# Antibody Fv variants against a Streptomyces polysaccharide lyase beta-sandwich protein

The target was a polysaccharide lyase beta-sandwich domain-containing protein from an unclassified Streptomyces, possibly just one domain of it.

Target sequence (residues written without a prefix): MCIRDRLAAAPPVELVADSTAVHAVRRGADGLLAANFWRAGSARELRCDGPASVLVRPKGRTVAIALSDPTQLRSTVVVELAGRGLTLASGGPRVSAARTPGGIRITADTSGLNGATLDLTLKRS

Starting Fv (heavy chain H: and light chain L:, each numbered sequentially): VH: QVQLVQSGSELKKPGASVKVSCKASGYTFTVGYMHWVRQAPGQGLEWMGWIDTGSGETTYADDFKGRFVFSLDTSVSTAYLQISSLKAEDTAVYYCARSTPLGVAILYWGQGTLVTVSS VL: DIVMTQSPLSLPVTPGEPASISCKSSQSVKQGLLGDNALAWYLQKPGQSPQLLIYWADDRASGVPDRFSGSGSGTDFTLKISRVEAEDVGVYYCKQGGLISAFGQGTKLEIK

A model of the two together, with the target as the first chain:
Amino acid sequence: MCIRDRLAAAPPVELVADSTAVHAVRRGADGLLAANFWRAGSARELRCDGPASVLVRPKGRTVAIALSDPTQLRSTVVVELAGRGLTLASGGPRVSAARTPGGIRITADTSGLNGATLDLTLKRS
Amino acid sequence: QVQLVQSGSELKKPGASVKVSCKASGYTFTVGYMHWVRQAPGQGLEWMGWIDTGSGETTYADDFKGRFVFSLDTSVSTAYLQISSLKAEDTAVYYCARSTPLGVAILYWGQGTLVTVSS
Amino acid sequence: DIVMTQSPLSLPVTPGEPASISCKSSQSVKQGLLGDNALAWYLQKPGQSPQLLIYWADDRASGVPDRFSGSGSGTDFTLKISRVEAEDVGVYYCKQGGLISAFGQGTKLEIK
Repeated sequence: MCIRDRLAAAPPVELVADSTAVHAVRRGADGLLAANFWRAGSARELRCDGPASVLVRPKGRTVAIALSDPTQLRSTVVVELAGRGLTLASGGPRVSAARTPGGIRITADTSGLNGATLDLTLKRS
Repeated sequence: QVQLVQSGSELKKPGASVKVSCKASGYTFTVGYMHWVRQAPGQGLEWMGWIDTGSGETTYADDFKGRFVFSLDTSVSTAYLQISSLKAEDTAVYYCARSTPLGVAILYWGQGTLVTVSS
Repeated sequence: DIVMTQSPLSLPVTPGEPASISCKSSQSVKQGLLGDNALAWYLQKPGQSPQLLIYWADDRASGVPDRFSGSGSGTDFTLKISRVEAEDVGVYYCKQGGLISAFGQGTKLEIK
């Protein structure tokens, strides 16, 4: 038993949603949640109102989110994320957010992006 | 603006079935969880489980695995609770309720549907 | 399944006096990205559907008076009412969130 056994092991990846609406995995090492939505649905703390690709990465007291509309047919994507004290730290003019009792609702203008990724950061107070 | 309106009370005999409806309005129905909660007369609230209104996936509390079935009709923004092989102990008010992700906060409750099972 | 245990189950209070309700869970209620306490408190007034009072253990829901406060972490939680008013009569429930959930038994608050 040596370094090779330790290096060959990938961080555990848990399948957290596998349905007709959403496929999502969580990486145990850092808590990354990666979700592909084919229609409205939920994956653990994450909800989406329609087709989207969403990556959620916690980094200490911040949360980095990357989202896109691979269909290129949507003008607005709405994502909800559960968490205490979440606010929008950065995201540019296409992104707005509203606090909810259980977390935060993020509204993203995806019109004209042609499937490009929007990046945003939440913070925790 | 968000409303959950449930079907009217039911009087049933043991062995029958009942289907309670919960019509949602004021939000995108297919985003979120719909919970079902039972309250027997004079008793506390019992969480029965939830259905993901986008995917149709269900989770039932242990005591509600079997005769209790959650379903949806997304074309009319309606969730259903079906109870088969009714027993007198199923007499209760049944609530539908909408929560935030992870079920942390249940913000909106239906008015409740009384199901009475007696011979 | 998780068991939520409330005490007391019956709580008679003189108007203007404080009240305190305990809720203990069989497992930690910390959940989500950041391990927050997924614990909520509800009030069911006579003849009504339940209403949310507190979420994330200590955050008051919109419109809830500041005489209501929540505290606790992990498995032990408390709801306090600094001065009970007649409109506070009803049954108080704690509930943990998550994929599998449960309510406490309820605490009936009455004016004596």

Nothing was measured at the bench; all structures and effects on binding came from a model's predictions.

## 1. CDR-H3

H:R98L, H:T100S and H:P101R together gave a far poorer predicted binder than the starting design, which remained the incumbent. Leucine removed a positive charge near target R47, but the arginine replacing H:P101 put another beside it, probably an unwelcome neighbour. H:S100 only grazed G102, where threonine had rested, and the H:Y33 and H:D52 contacts with S42 disappeared.

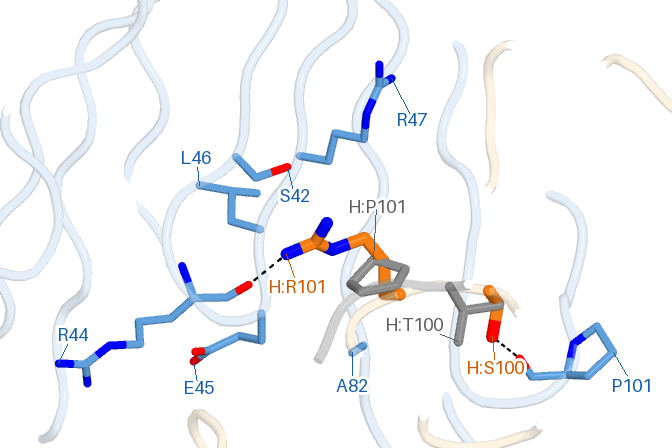
H:P101R and H:T100S near target R47, A82 and P101, with old side chains gray, new ones orange and target residues blue. Throughout, dashed lines are the polar contacts of just the one model drawn; the text goes by what most predictions agree on, which may be fewer bonds.

## 2. CDR-H1 and CDR-L3

The variant with H:Y33F and L:L99E was a better predicted binder and became the incumbent. Phenylalanine lay against S42 as tyrosine had, without the hydroxyl. Where leucine had hardly reached R44, L:E99 formed a salt bridge, and H:D52 gained another with R47. Pairing acids with these arginines plausibly helped, though neither swap was tested alone.

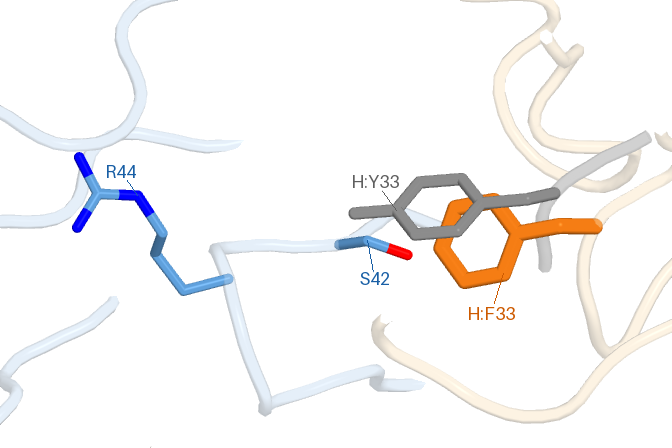
H:Y33F with target S42 and R44.

## 3. The heavy-chain CDRs

Combining H:T30E, H:D52E and H:P101F made a poorer predicted binder than the incumbent. H:T30 had hydrogen-bonded to R47 through its backbone, whereas glutamate there made no lasting contact. The longer H:E52 kept the hydrogen bond to S42 but lost the R47 salt bridge. Phenylalanine spread beyond proline's E80 contact to E45, R47, L81 and A82, while H:L102 lost E45 and A82.

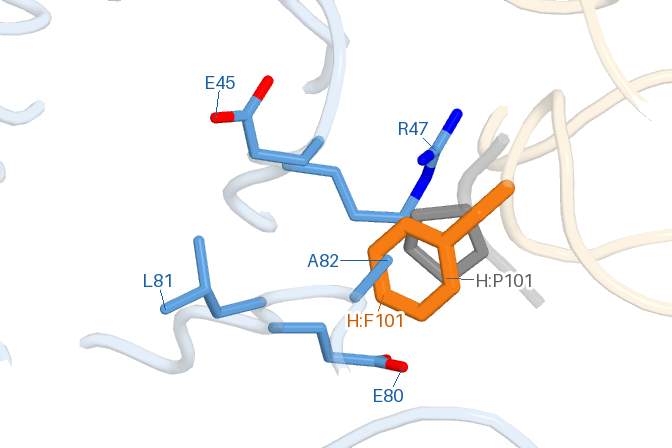
H:P101F among target E45, R47, E80, L81 and A82.

## 4. CDR-H1, CDR-H2 and CDR-L1

With H:G32E, H:T53Y and L:L34Y, the variant was a comparable predicted binder, and the incumbent stayed. H:E32 traded glycine's faint R47 contact for a salt bridge with R105, and H:Y53 stayed as marginal as threonine. L:Y34 kept leucine's R124 contact, adding V63 and a hydrogen bond to the G60 backbone. Losing the bonds from H:D52 to S42 and L:E99 to R44 may have offset these gains.

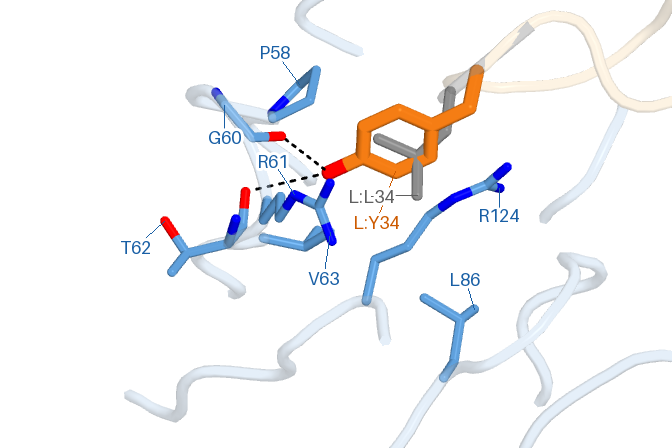
L:L34Y beside target G60, V63 and R124.

## 5. CDR-H2 and CDR-L1

A poorer predicted binder resulted from H:G54Y and L:D36E, and neither was kept. Tyrosine settled against A40, which glycine had only brushed. L:E36 still hydrogen-bonded to the R84 backbone but lacked aspartate's salt bridge with R124, suggesting that the acid's length mattered as well as its charge. L:L33 also bonded to the A82 backbone in place of E45 and left P58.

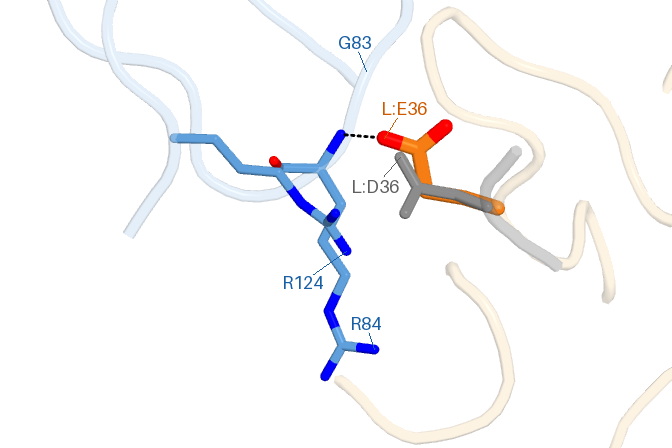
L:D36E with target G83, R84 and R124.

## 6. CDR-H2 and CDR-L1

H:G54A with L:G32K produced a better predicted binder, the new incumbent. Both replaced glycines that had scarcely met the target. The alanine methyl rested on A40. Lysine formed a salt bridge with E14, lay along R26 and hydrogen-bonded to E45 through its backbone, gains that may have outweighed its closeness to the positive R44. H:L102 shifted from R44 toward L46, R47 and E80.

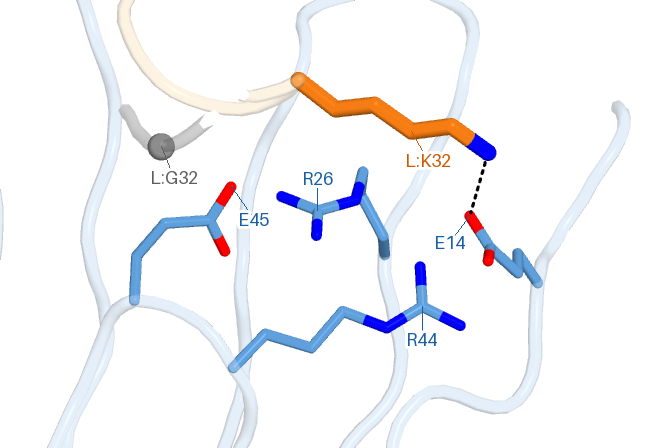
L:G32K near target E14, R26, R44 and E45, with the old binder laid onto the new pose.

## 7. CDR-H3

The pair H:T100P and H:V104A yielded a poorer predicted binder than the incumbent. Threonine had sat against target P101 and G102, and proline held neither. H:V104 had been peripheral, as was its replacement. Proline restricts the backbone and may have reshaped the loop, since H:L102 also left E45, L46 and R47 for R44.

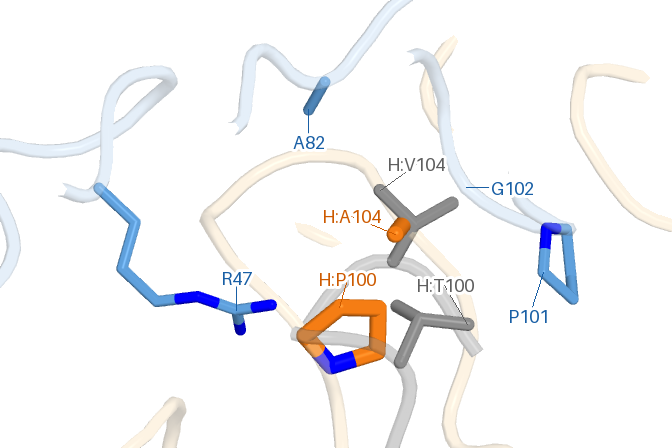
H:T100P and H:V104A near target R47, A82, P101 and G102.

## 8. CDR-H1 and CDR-H3

Carrying H:V31S, H:P101V and H:L107N, this variant was a better predicted binder and took over as incumbent. H:S31 hydrogen-bonded to R47 through its backbone, where valine had made only glancing contact. H:V101 extended proline's E80 contact to E45, L46, R47 and A82, partly taking over from H:L102, which returned to R44. A compact branched side chain seemed to suit this stretch of target. H:N107 largely gave up leucine's contact with target P101, but H:A105 gained one.

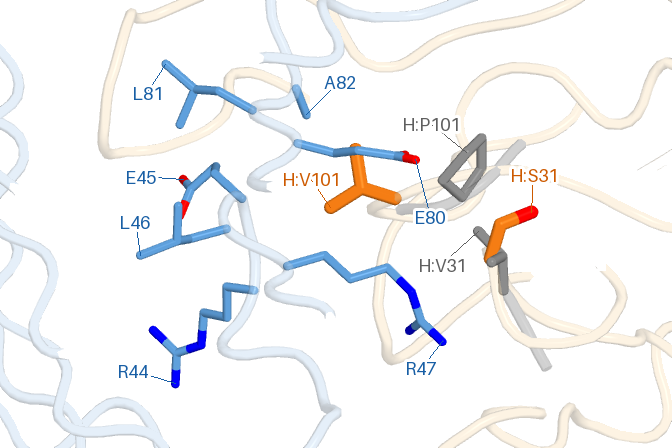
H:P101V and H:V31S with target E45, L46, R47, E80 and A82.

## 9. CDR-H1, CDR-H3 and CDR-L1

H:F33M, H:L102F and L:L34R left the design neither a better nor a poorer predicted binder, so the incumbent stood. Methionine loosened the S42 contact, while H:F102 kept leucine's R44 and A82 contacts and added E45. L:R34 still lay against V63 and L86, but lost the backbone hydrogen bond to R124 and brought a like charge near it. A regained salt bridge from L:E99 to R44 may have compensated.

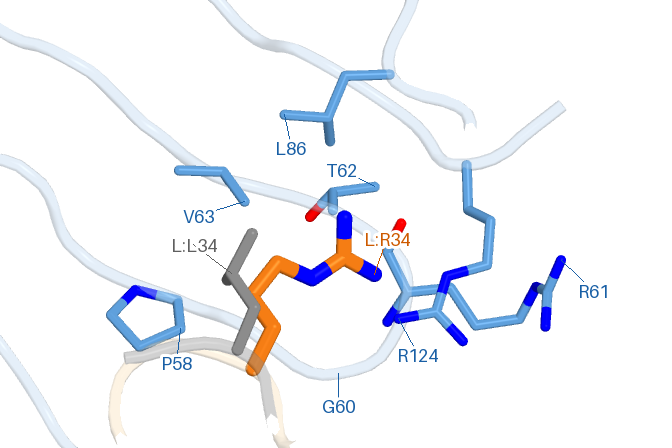
L:L34R beside target V63, L86 and R124.

## 10. CDR-H2 and CDR-L1

Pairing H:D52S with L:L34Y gave a much poorer predicted binder than the incumbent. Uncharged serine could not replace aspartate's salt bridge to R47, and the backbone bonds from H:S31 and H:G32 to that arginine went too. Tyrosine kept V63 and reached P58 and G83, but lost L86 and the hydrogen bond to R124. Since variant 4 had tolerated L:L34Y, albeit in another background, H:D52S was the likelier cause.

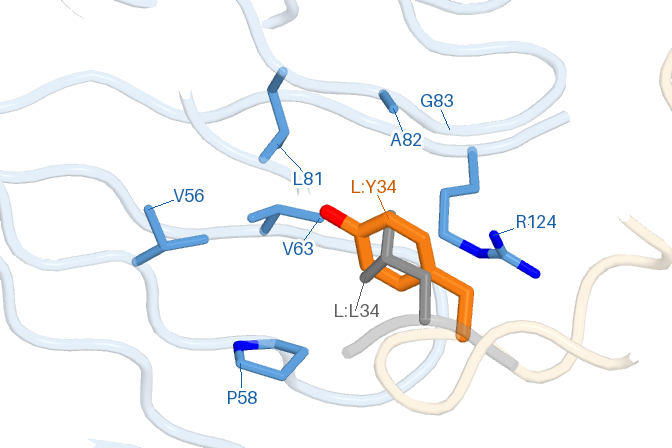
L:L34Y among target P58, V63, G83 and R124.

## 11. CDR-H2, CDR-H3 and CDR-L1

The swaps H:D52E, H:V101Y and L:L33V made for a poorer predicted binder and were dropped. This time H:E52 kept the R47 salt bridge and bonded to S42. Tyrosine abandoned valine's E45, L46 and R47 contacts for the T100–I104 stretch, while L:V33 fell short of leucine's partners V56, P58 and L81. The backbone bonds from H:T30, H:S31 and H:G32 to R47 vanished, so the new contacts apparently did not repay the old.

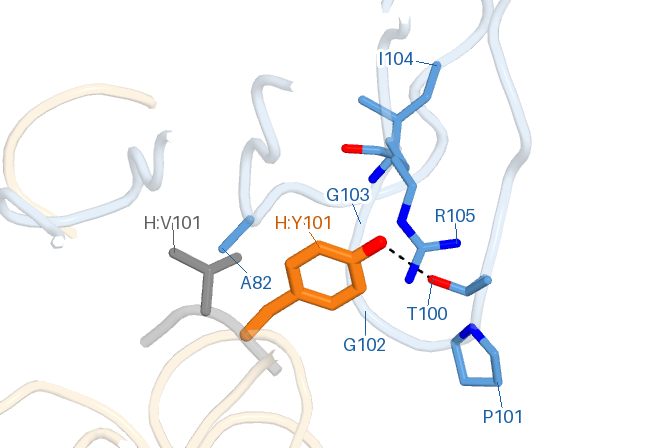
H:V101Y against target A82 and T100–I104.

## 12. CDR-H3 and CDR-L1

H:V101W plus L:D36V was a far poorer predicted binder than the incumbent. Despite its size, tryptophan retained only E80 and A82 from valine's contacts, perhaps being too bulky to sit in the same place. Valine in the light chain could make neither aspartate's side-chain hydrogen bond to the R84 backbone nor its salt bridge with R124. Either loss could have accounted for the drop.

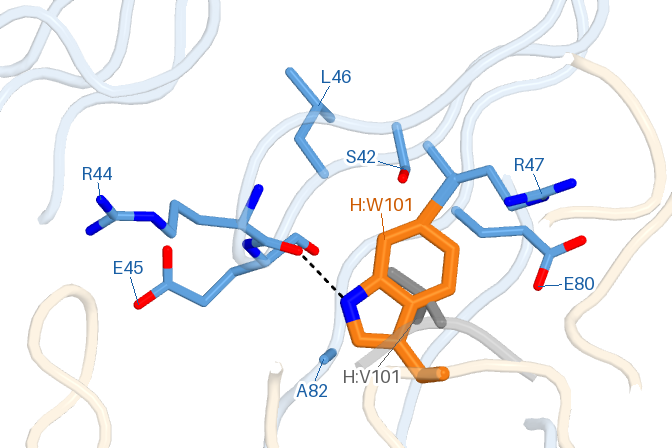
H:V101W near target E45, R47, E80 and A82.

## 13. CDR-H1 and CDR-L1

Introducing H:S31F and L:L34A led to a much poorer predicted binder, leaving the incumbent in place. H:F31 lay against D49, V78 and R105, and the backbone bonds to R47 from this position and H:G32 were lost. Alanine still touched R124 but no longer hydrogen-bonded to it, and seemed too short for the hydrophobic V63 and L86. L:K32 also lost its salt bridge with E14.

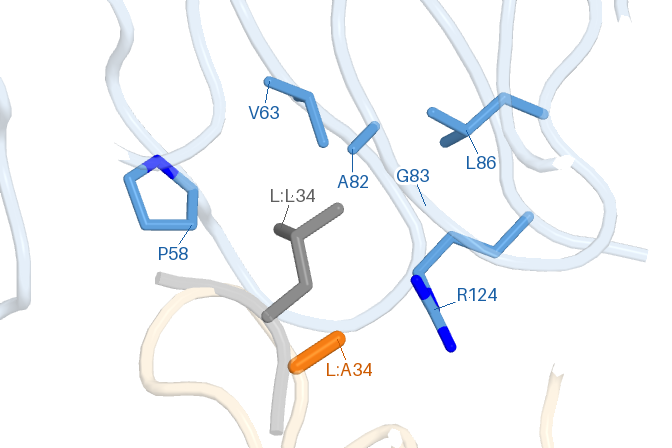
L:L34A with target V63, L86 and R124.

## 14. CDR-L1

The variant with L:L33G and L:L34F was about as good a predicted binder as the incumbent, which was retained. Glycine surrendered leucine's hydrophobic contacts with target L33, V56, P58 and L81. Next door, phenylalanine picked up P58 and L81, lost L86, and kept V63 and the backbone bond to R124. The larger ring probably covered part of the vacated surface.

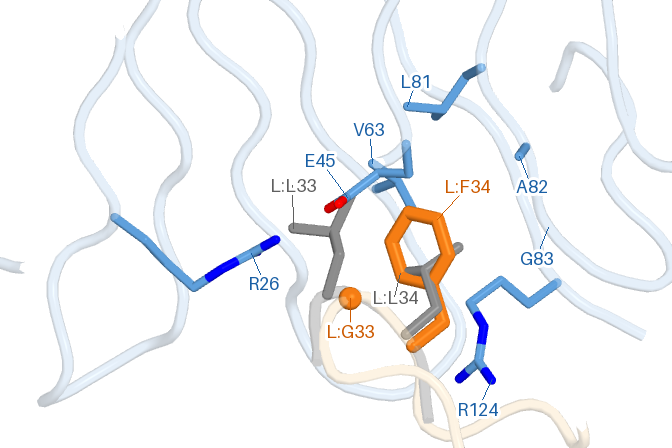
L:L34F and L:L33G near target E45, V63, L81 and R124.

## 15. CDR-H2

Together, H:D52G and H:E57T gave a poorer predicted binder than the incumbent. Neither new residue held the target: the aspartate's salt bridge to R47 and the glutamate's hydrogen bond to S19 were both gone. The CDR-H1 backbone bonds to R47 disappeared as well, suggesting that H:D52 had helped position the arginine for them.

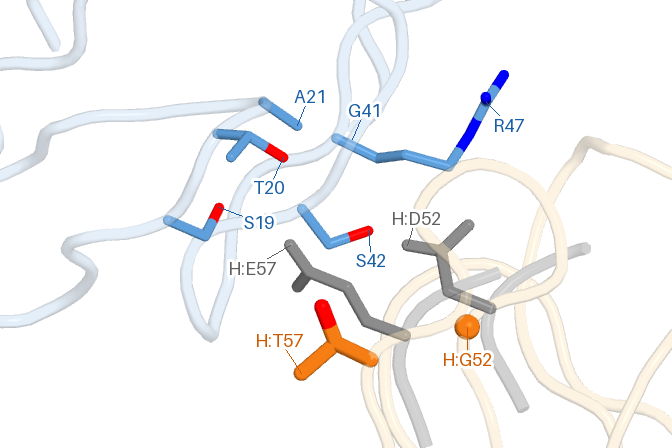
H:D52G and H:E57T near target S19, S42 and R47.

## 16. CDR-H3 and CDR-L1

A far poorer predicted binder came from H:L102D and L:Q31Y, and both were discarded. Leucine had lain against R44 and A82; aspartate touched G102 instead and formed no salt bridge with R44. Tyrosine leaned on E45, which glutamine had only skimmed, while H:V101 lost E45 and H:S31 lost its bond to R47. A charge probably fitted badly where a nonpolar side chain had sat.

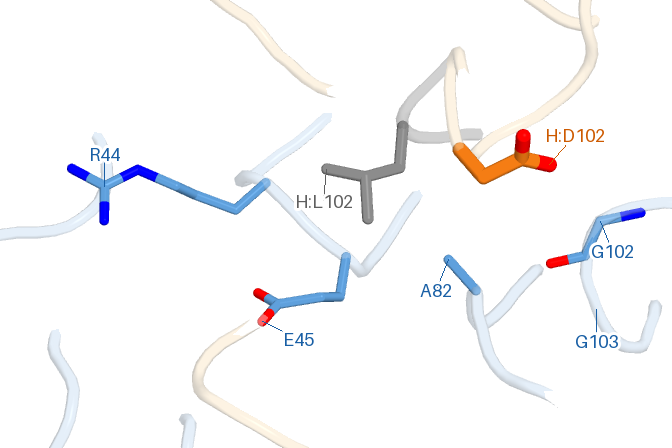
H:L102D with target R44, A82 and G102.

## The final design and what the target wanted

Variant 8 was the best overall, a far better predicted binder than the start, with a confidently modelled interface. It carried H:V31S, H:Y33F, H:G54A, H:P101V, H:L107N, L:G32K and L:L99E.

Final Fv: VH: QVQLVQSGSELKKPGASVKVSCKASGYTFTSGFMHWVRQAPGQGLEWMGWIDTASGETTYADDFKGRFVFSLDTSVSTAYLQISSLKAEDTAVYYCARSTVLGVAINYWGQGTLVTVSS VL: DIVMTQSPLSLPVTPGEPASISCKSSQSVKQKLLGDNALAWYLQKPGQSPQLLIYWADDRASGVPDRFSGSGSGTDFTLKISRVEAEDVGVYYCKQGGEISAFGQGTKLEIK

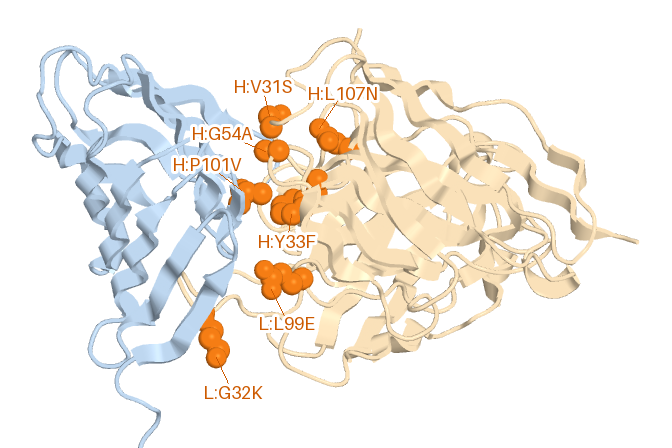
The whole final complex, with the target pale blue, the binder pale orange and side chains that differ from the start as orange spheres.

Because swaps always came in groups, preferences at single positions remained inferences. The predictions favored holding R47 with H:D52 and the backbone of H:T30, H:S31 and H:G32. They favored compact valine at H:101 against E45–R47, E80 and A82, and a nonpolar leucine or phenylalanine at H:102.

In the light chain, the favored arrangement placed hydrophobic bulk at L:33 or L:34 over P58, V63 and L81, and lysine at L:32 facing E14. L:D36 bridged to R124, while the untested L:D58 and L:D59 paired with R84 and L:W56 lay over A82–R84 and G102. The salt bridge from L:E99 to R44 came and went, and was absent from the final model.

The predictions argued against replacing H:D52 or L:D36, even with glutamate. They also disfavored variants with arginine or an aromatic at H:101, proline at H:100, aspartate at H:102, or phenylalanine at H:31 combined with alanine at L:34.